User: A glutamate on one helix of bacterial 30S ribosomal protein S23 offers a binder both a charged side chain and backbone to pair with. How does this nanobody approach it?

Target: MQVTSLQVEAHVPTITRFEEIEAWQSARQLTQRIYALSSQGAFARDFGLRDQMRRASVSVMSNIAEGFESRTQGLFVEFLGRAKGSAGKLRAQLYAGLDAGYIEQALFHELTQLAELCSRQIARFMQYLSNAGAERRLREEYTEYQLPDAD

Starting nanobody: QVQLQESGGGLVQAGGSLRLSCAASGNIFSILDFGWYRQAPGKERELVASIVGEVLINYADSVKGRFTISRDNAKNTVYLQMNSLKPEDTAVYYCAAGDSDRVSLFFGSEEKYDYWGQGTQVTVSS

Predicted complex (target, then binder):
Amino acid sequence: MQVTSLQVEAHVPTITRFEEIEAWQSARQLTQRIYALSSQGAFARDFGLRDQMRRASVSVMSNIAEGFESRTQGLFVEFLGRAKGSAGKLRAQLYAGLDAGYIEQALFHELTQLAELCSRQIARFMQYLSNAGAERRLREEYTEYQLPDAD
Amino acid sequence: QVQLQESGGGLVQAGGSLRLSCAASGNIFSILDFGWYRQAPGKERELVASIVGEVLINYADSVKGRFTISRDNAKNTVYLQMNSLKPEDTAVYYCAAGDSDRVSLFFGSEEKYDYWGQGTQVTVSS
């Protein structure tokens, strides 16, 4: 984003698509890695764990998108909480893949770091939504208090 | 205090390659995340590639498969290898760095980055 003195305006970017959300992009990469990993060797034949981990990774993406498409901030935050929970579930399942021998130690650390990053990005977005709602509420209250005092 | 200096830009024919370098001064290279941005005349600056820690790499759709970002902690340097260059890649390329603890809300947002280089011109002729 750019605002010039000629033009003006530093302002918070407006987004209209869930693809613009950083956490969604990270969740997409996490999902791509889970599908690639679970399509190889013995892991591909472990239908139980494979399907569980694929479902958890896709759930992060889908819950972020569904929350964005909802029409209320409360629903958006609720779906983001589900997305954060799914990221945590996937991170736990990475231990199962490690212990089963499907995931090498180095890759386990990489995927764990990616799941944790995604979780922090979701949490930051949830904080952003809470702060934006609080700022809007404070702005509305300030405007009412500047009108004739009701006290 | 971090200073970033880009180098490696220049004039290249379509289909060619360039490698940009971003040298970082200061003692905190290892706790920074990096991005490459570009700005063509009359356009907004856009993210080209980013590297978070050593594990999360993102690319703009327009450069996927052609560009590679990497970092060399021993040399305090970040690279952007640009292959199969096209005239639409013509732009000033900027290196950006930010604290690894910062996360951004929106993909491509410059809010993650506190430090910026002066830019290096890349011109791709047809």

Reply: Its CDR3 loop lies against that glutamate, target E22, while CDR2 sits near target Q29. Numbering is sequential along each chain, not by an antibody scheme. All structures and outcomes here are a model's predictions, plausible but untested by experiment.

User: The first round is L105→H in CDR3. The leucine packs on target R124, F125 and Y128 and pairs backbones with E22. Is the mutant expected to bind less effectively?

Reply: Yes, far less, and the model finds no reliable placement for it. Polar histidine probably suits this largely aromatic surface poorly.

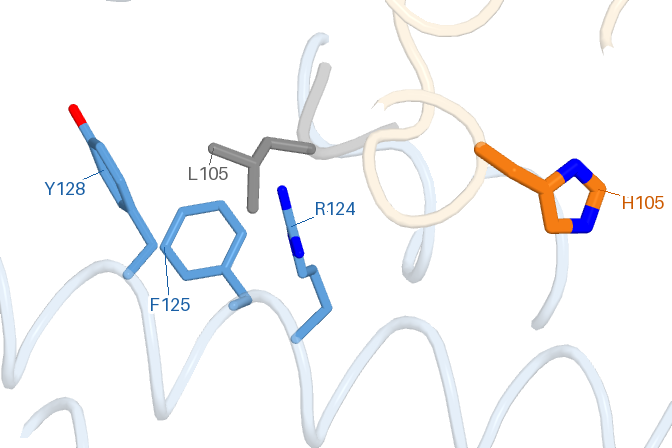
L105→H laid onto the earlier pose by target R124, F125 and Y128, with the old side chain gray, the new one orange and target residues blue. In every panel, a dashed line is a polar contact in that particular model; only those that persist from model to model count as bonds in the text.

User: Binder F107 lies against target E22 and Q25, with a backbone hydrogen bond to E20. How does F107→W rank against the starting design?

Reply: The starting design is predicted to bind more strongly. Tryptophan keeps the backbone bond but loses the packing, perhaps because its larger ring cannot settle there.

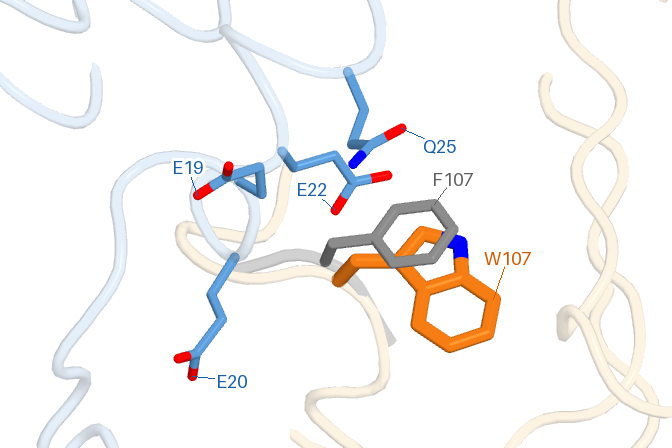
F107→W beside target E19, E20, E22 and Q25.

User: Would L56→V with L105→V be an improvement? Binder L56, in CDR2, touches target Q29, L114 and L117, and L105 sits on R124, F125 and Y128.

Reply: No, the prediction is a lateral change, so neither is kept. V105 preserves the leucine's contacts, V56 only grazes target Q29, and the backbone of binder S100 gains a hydrogen bond to target R120. A smaller hydrophobic residue seems tolerable at 105.

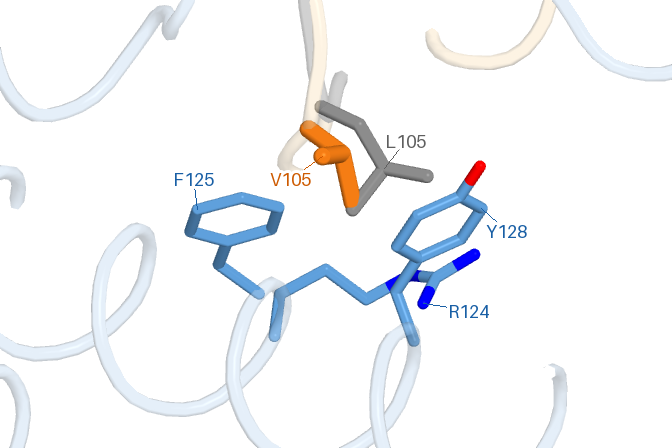
L105→V against target R124, F125 and Y128.

User: Binder F106 rests on target I15 and F125, while the binder's E110 has no steady contact. Is F106→Y with E110→T predicted to strengthen or weaken binding?

Reply: To weaken it. Y106 touches target P13 and I15 but leaves F125, and T110 makes no lasting contact. Binder E111 gains a salt bridge to target R124. The hydroxyl may be unwelcome among nonpolar residues, though this round cannot separate the mutations.

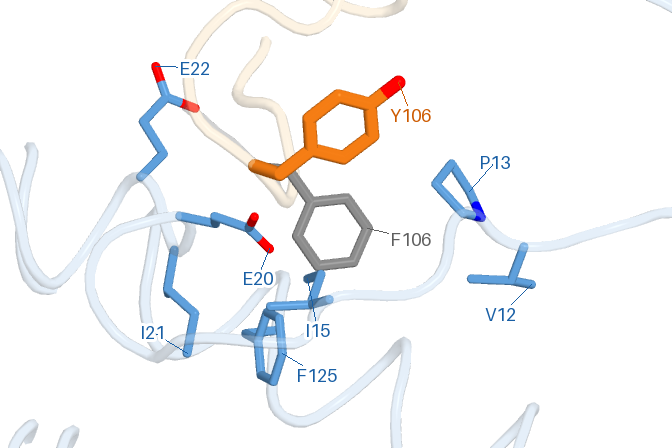
F106→Y among target P13, I15, I21 and F125.

User: Binder G53, in CDR2, has no regular partner on the target. Does G53→E make the modelled binding less effective?

Reply: No, more effective, and this becomes the best design so far. E53 forms a salt bridge with target R120, and binder L56 now also touches target S26. The likely gain is pairing opposite charges where glycine had no side chain to offer.

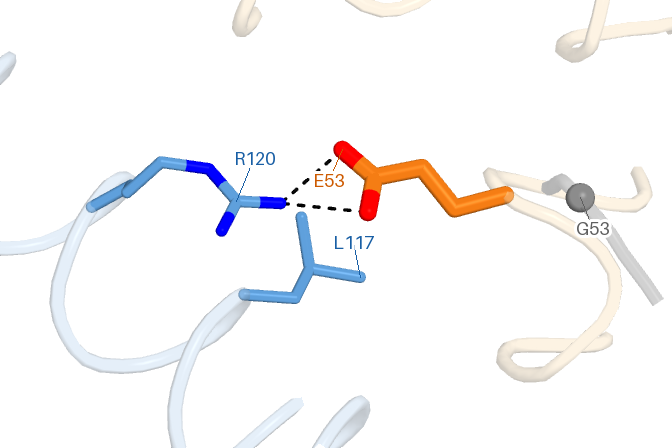
G53→E near target L117 and R120.

User: Binder E111, in CDR3, also lacks a steady contact. Which looks stronger, E111→G or the best design so far?

Reply: The best design so far is predicted to bind more strongly. G111 stays unengaged, and binder V55 picks up target L114. The contacts don't explain the loss, though glycine might loosen the loop.

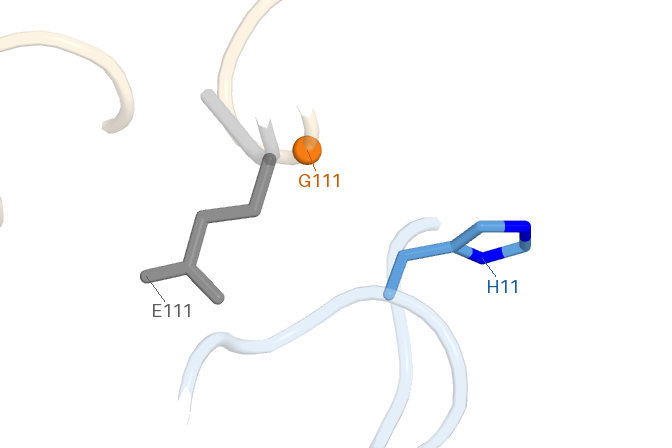
E111→G near target H11, with the old binder laid onto the new pose.

User: Would S104→N with L105→N improve the design? Binder S104 now just brushes target E22, and L105 still covers R124, F125 and Y128.

Reply: No, it is a large predicted setback, with no dependable binding pose. A polar amide at 105 would echo the trouble with histidine, but N104 could also contribute.

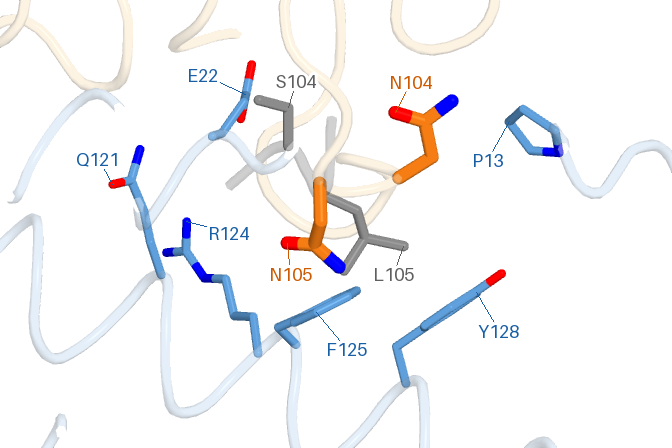
S104→N and L105→N near target E22, R124, F125 and Y128.

User: The next round pairs F107→L with E111→L. F107 touches target Q25 and bonds to the E20 backbone, while E111 remains free. Stronger or weaker?

Reply: Predicted binding weakens. The pose shifts, with L107 keeping the backbone bond and touching target E22 and Q25, and L111 skimming V12. Binder F106 reaches target I21, and binder K112 forms a salt bridge with target E22. These added contacts don't account for the decline, and either mutation could be responsible.

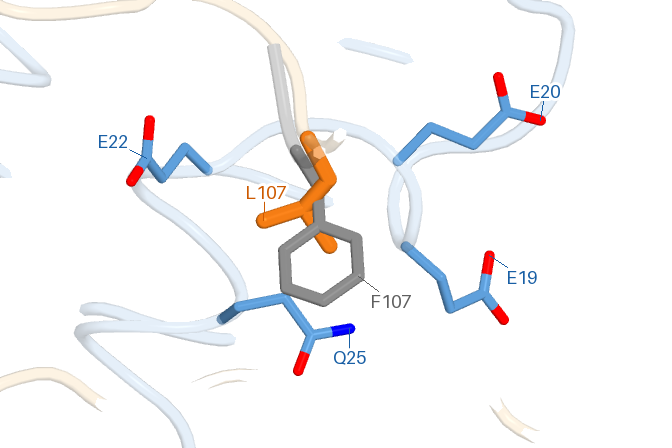
F107→L beside target E19, E20, E22 and Q25.

User: Binder V52, in CDR2, packs against target L117. Is V52→L expected to be less effective?

Reply: Yes. Leucine makes only glancing contact with target E22, L117 and Q121. Compact valine probably fits this spot more snugly than a longer side chain can.

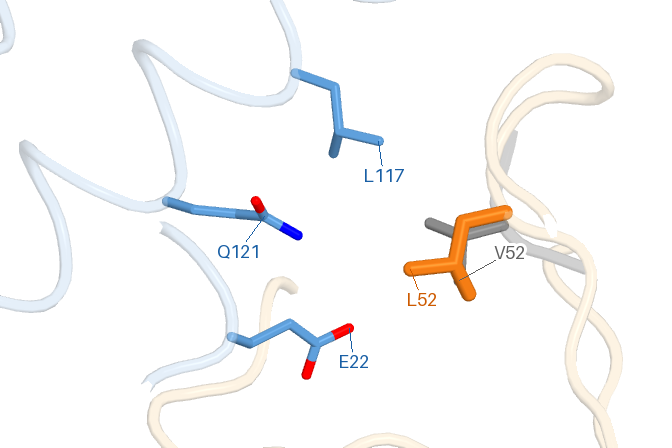
V52→L among target E22, L117 and Q121.

User: Binder F106 currently touches target V8, I15 and F125. How does F106→H rank against the best design so far?

Reply: Far below it in predicted binding, and the complex cannot be placed with confidence. Those target neighbours are all hydrophobic, so histidine's ring nitrogens would probably be buried without good partners.

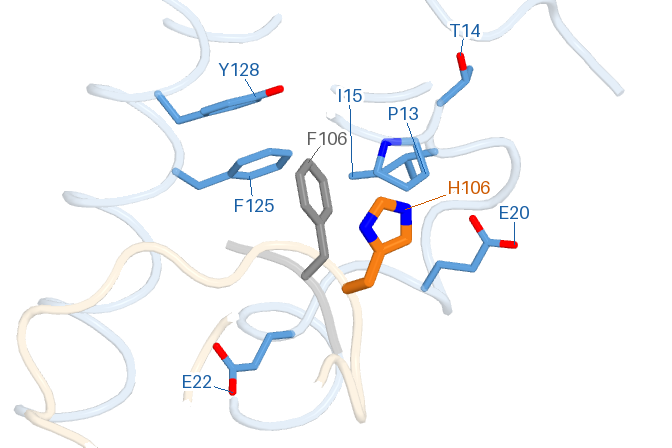
F106→H near target P13, I15, F125 and Y128.

User: Binder N58, in CDR2, hydrogen-bonds to target Q29, and F107 holds Q25 and the E20 backbone. Would N58→D with F107→M be an improvement?

Reply: No, the model predicts a major setback. Yet D58 still bonds to Q29, M107 keeps the backbone bond and touches E20, E22 and Q25, and binder S104 bonds to target E22. The contacts leave the drop unexplained, and neither mutation is isolated.

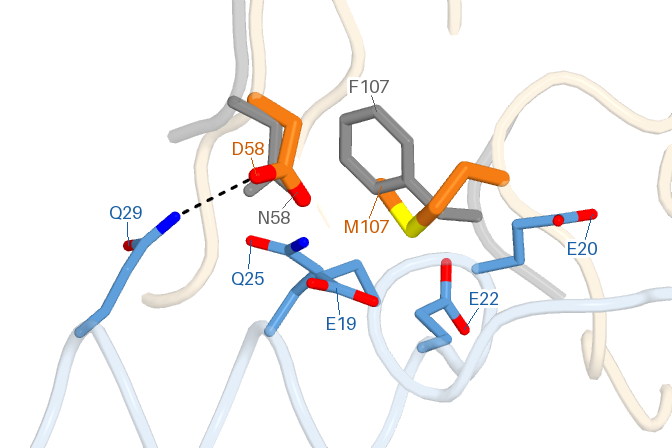
N58→D and F107→M with target E20, E22, Q25 and Q29.

User: What about F106→Y alone, replacing the ring that sits on target V8, I15 and F125? Does predicted binding strengthen or weaken?

Reply: It weakens sharply, and no trustworthy pose emerges. Tyrosine adds only a hydroxyl, so its polarity or extra length is the likely problem. Together with histidine, this suggests the site disfavors polar groups.

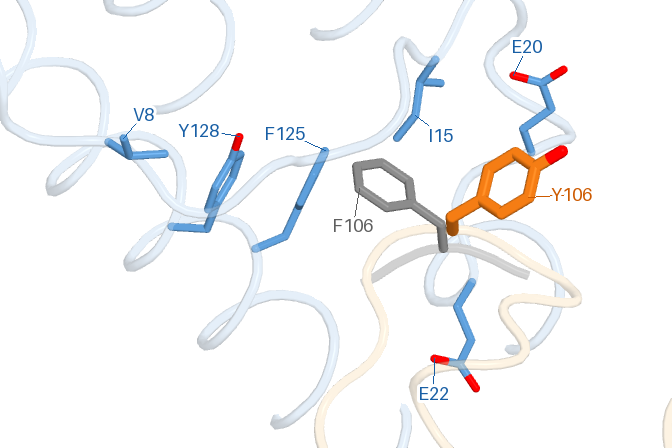
F106→Y near target V8, I15, F125 and Y128.

User: Binder I57, in CDR2, meets target Q29 through a backbone hydrogen bond. Does I57→V make the binder less effective in the model?

Reply: Yes, less effective. The bond survives, binder E53 gains packing on target L117, and binder K112 pairs with target E22. None of that explains the loss, so isoleucine may help support the loop itself.

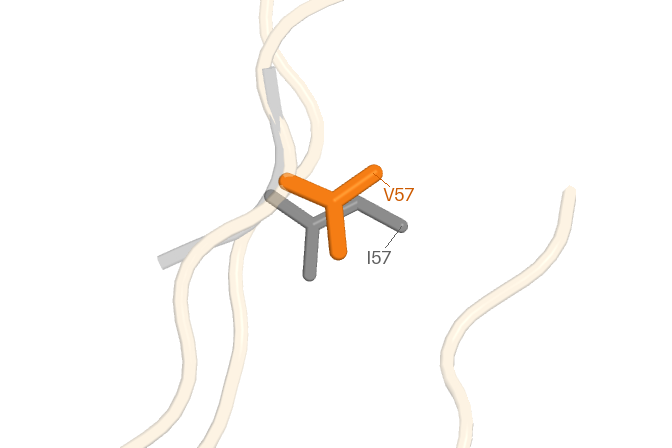
I57→V, with no target residue close enough to be drawn.

User: And I57→P, at that same backbone link to target Q29? Which binds more strongly, the mutant or the best design so far?

Reply: The best design so far, by a wide predicted margin. The mutant has no convincing pose. Proline lacks a backbone NH and restricts the chain's shape, either of which could disrupt the link.

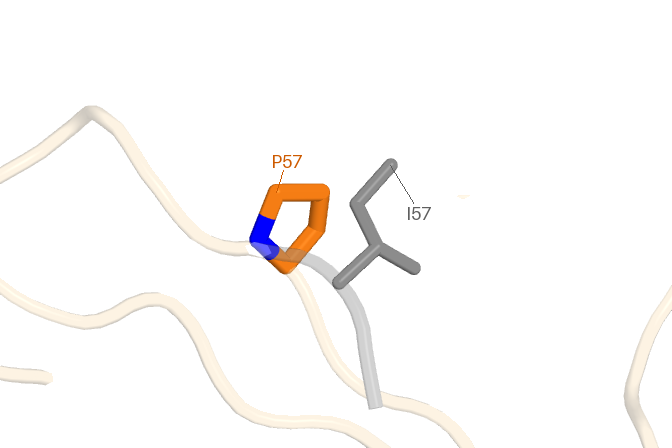
I57→P, with no target residue within drawing range.

User: Would L56→Y with L105→I improve things? Binder L56 touches target S26, Q29, L114 and L117, and L105 has its usual contacts with E22, R124, F125 and Y128.

Reply: Yes, it is a predicted improvement, and both mutations join E53 in the best design so far. Y56 keeps the leucine's partners, extends to target E22 and Q25, and hydrogen-bonds to E22, as binder S104 now does too. I105 retains the earlier contacts. Tyrosine plausibly suits a spot that is part greasy and part polar, but the credit belongs to the pair.

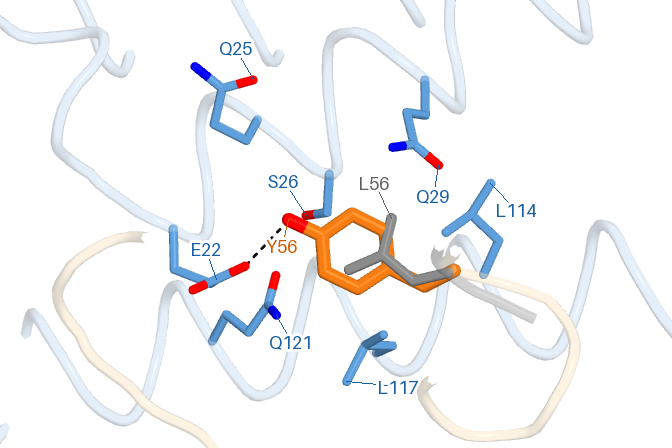
L56→Y among target E22, Q25, S26, Q29, L114 and L117.

User: Binder G108, in CDR3, lightly touches target E22. Is G108→D predicted to strengthen or weaken binding?

Reply: To weaken it greatly, leaving the pose uncertain. Aspartate would put a negative charge beside the target's glutamate, and the loop may also need glycine's small size or flexibility.

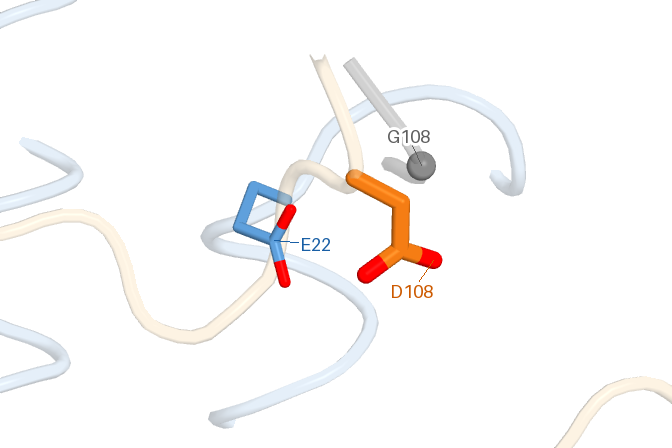
G108→D laid onto the earlier pose beside target E22.

User: Binder Y56 bonds to target E22 and packs as far across as L114 and L117, while I105 sits on R124, F125 and Y128. Is Y56→H with I105→T expected to be less effective?

Reply: Yes, drastically, with no well-defined complex. Histidine may be too short to bridge as tyrosine does, and threonine brings a hydroxyl to a position that seems to prefer hydrocarbon. Either could be the cause.

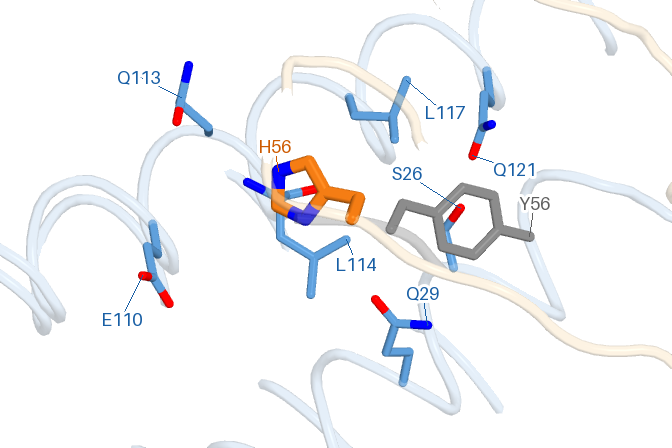
Y56→H near target S26, Q29, L114 and L117.

User: Binder F106 now rests on target P13 and I15. How does F106→V rank against the best design so far?

Reply: The mutant appears stronger in the prediction, and it is kept. V106 touches target I15, and binder F107 regains packing on target E22. Unlike histidine or tyrosine, valine is wholly nonpolar, and its smaller size may let the loop settle better.

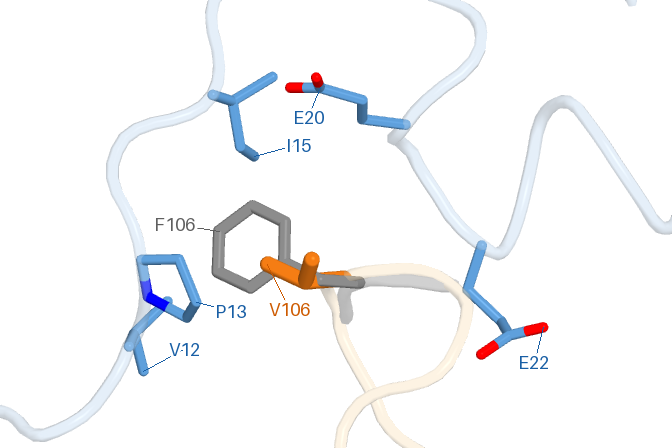
F106→V near target V12, P13, I15, E20 and E22.

User: Which design comes out best overall?

Reply: The one carrying G53→E, L56→Y, L105→I and F106→V. It is predicted to bind far better than the starting nanobody, with a confidently modelled interface.

Final nanobody: QVQLQESGGGLVQAGGSLRLSCAASGNIFSILDFGWYRQAPGKERELVASIVEEVYINYADSVKGRFTISRDNAKNTVYLQMNSLKPEDTAVYYCAAGDSDRVSIVFGSEEKYDYWGQGTQVTVSS

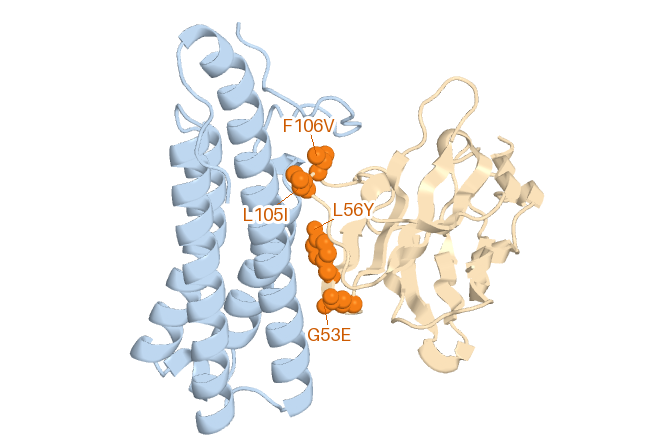
The whole final complex, with the target pale blue, the binder pale orange and the side chains that differ from the start as orange spheres.

User: So what does this target want from a binder?

Reply: In CDR3, the predictions favor an aliphatic residue at 105, against target R124, F125 and Y128, and a small nonpolar one at 106, against I15. Binder positions 105 and 107 pair backbones with target E22 and E20, and no tested replacement improves on F107. Binder S104 bonds to E22, while V103 packs on target R120, Q121 and R124.

In CDR2, they favor glutamate at 53 facing target R120, compact valine at 52 on L117, and, with I105, tyrosine at 56 spanning E22 to L114 and L117. Binder I57 and N58 hold target Q29, and V55 packs on target E110, Q113 and L114.

They argue against polar side chains at binder 105 and 106, extra bulk at 52 or 107, valine or proline at 57, aspartate at 108 and glycine at 111.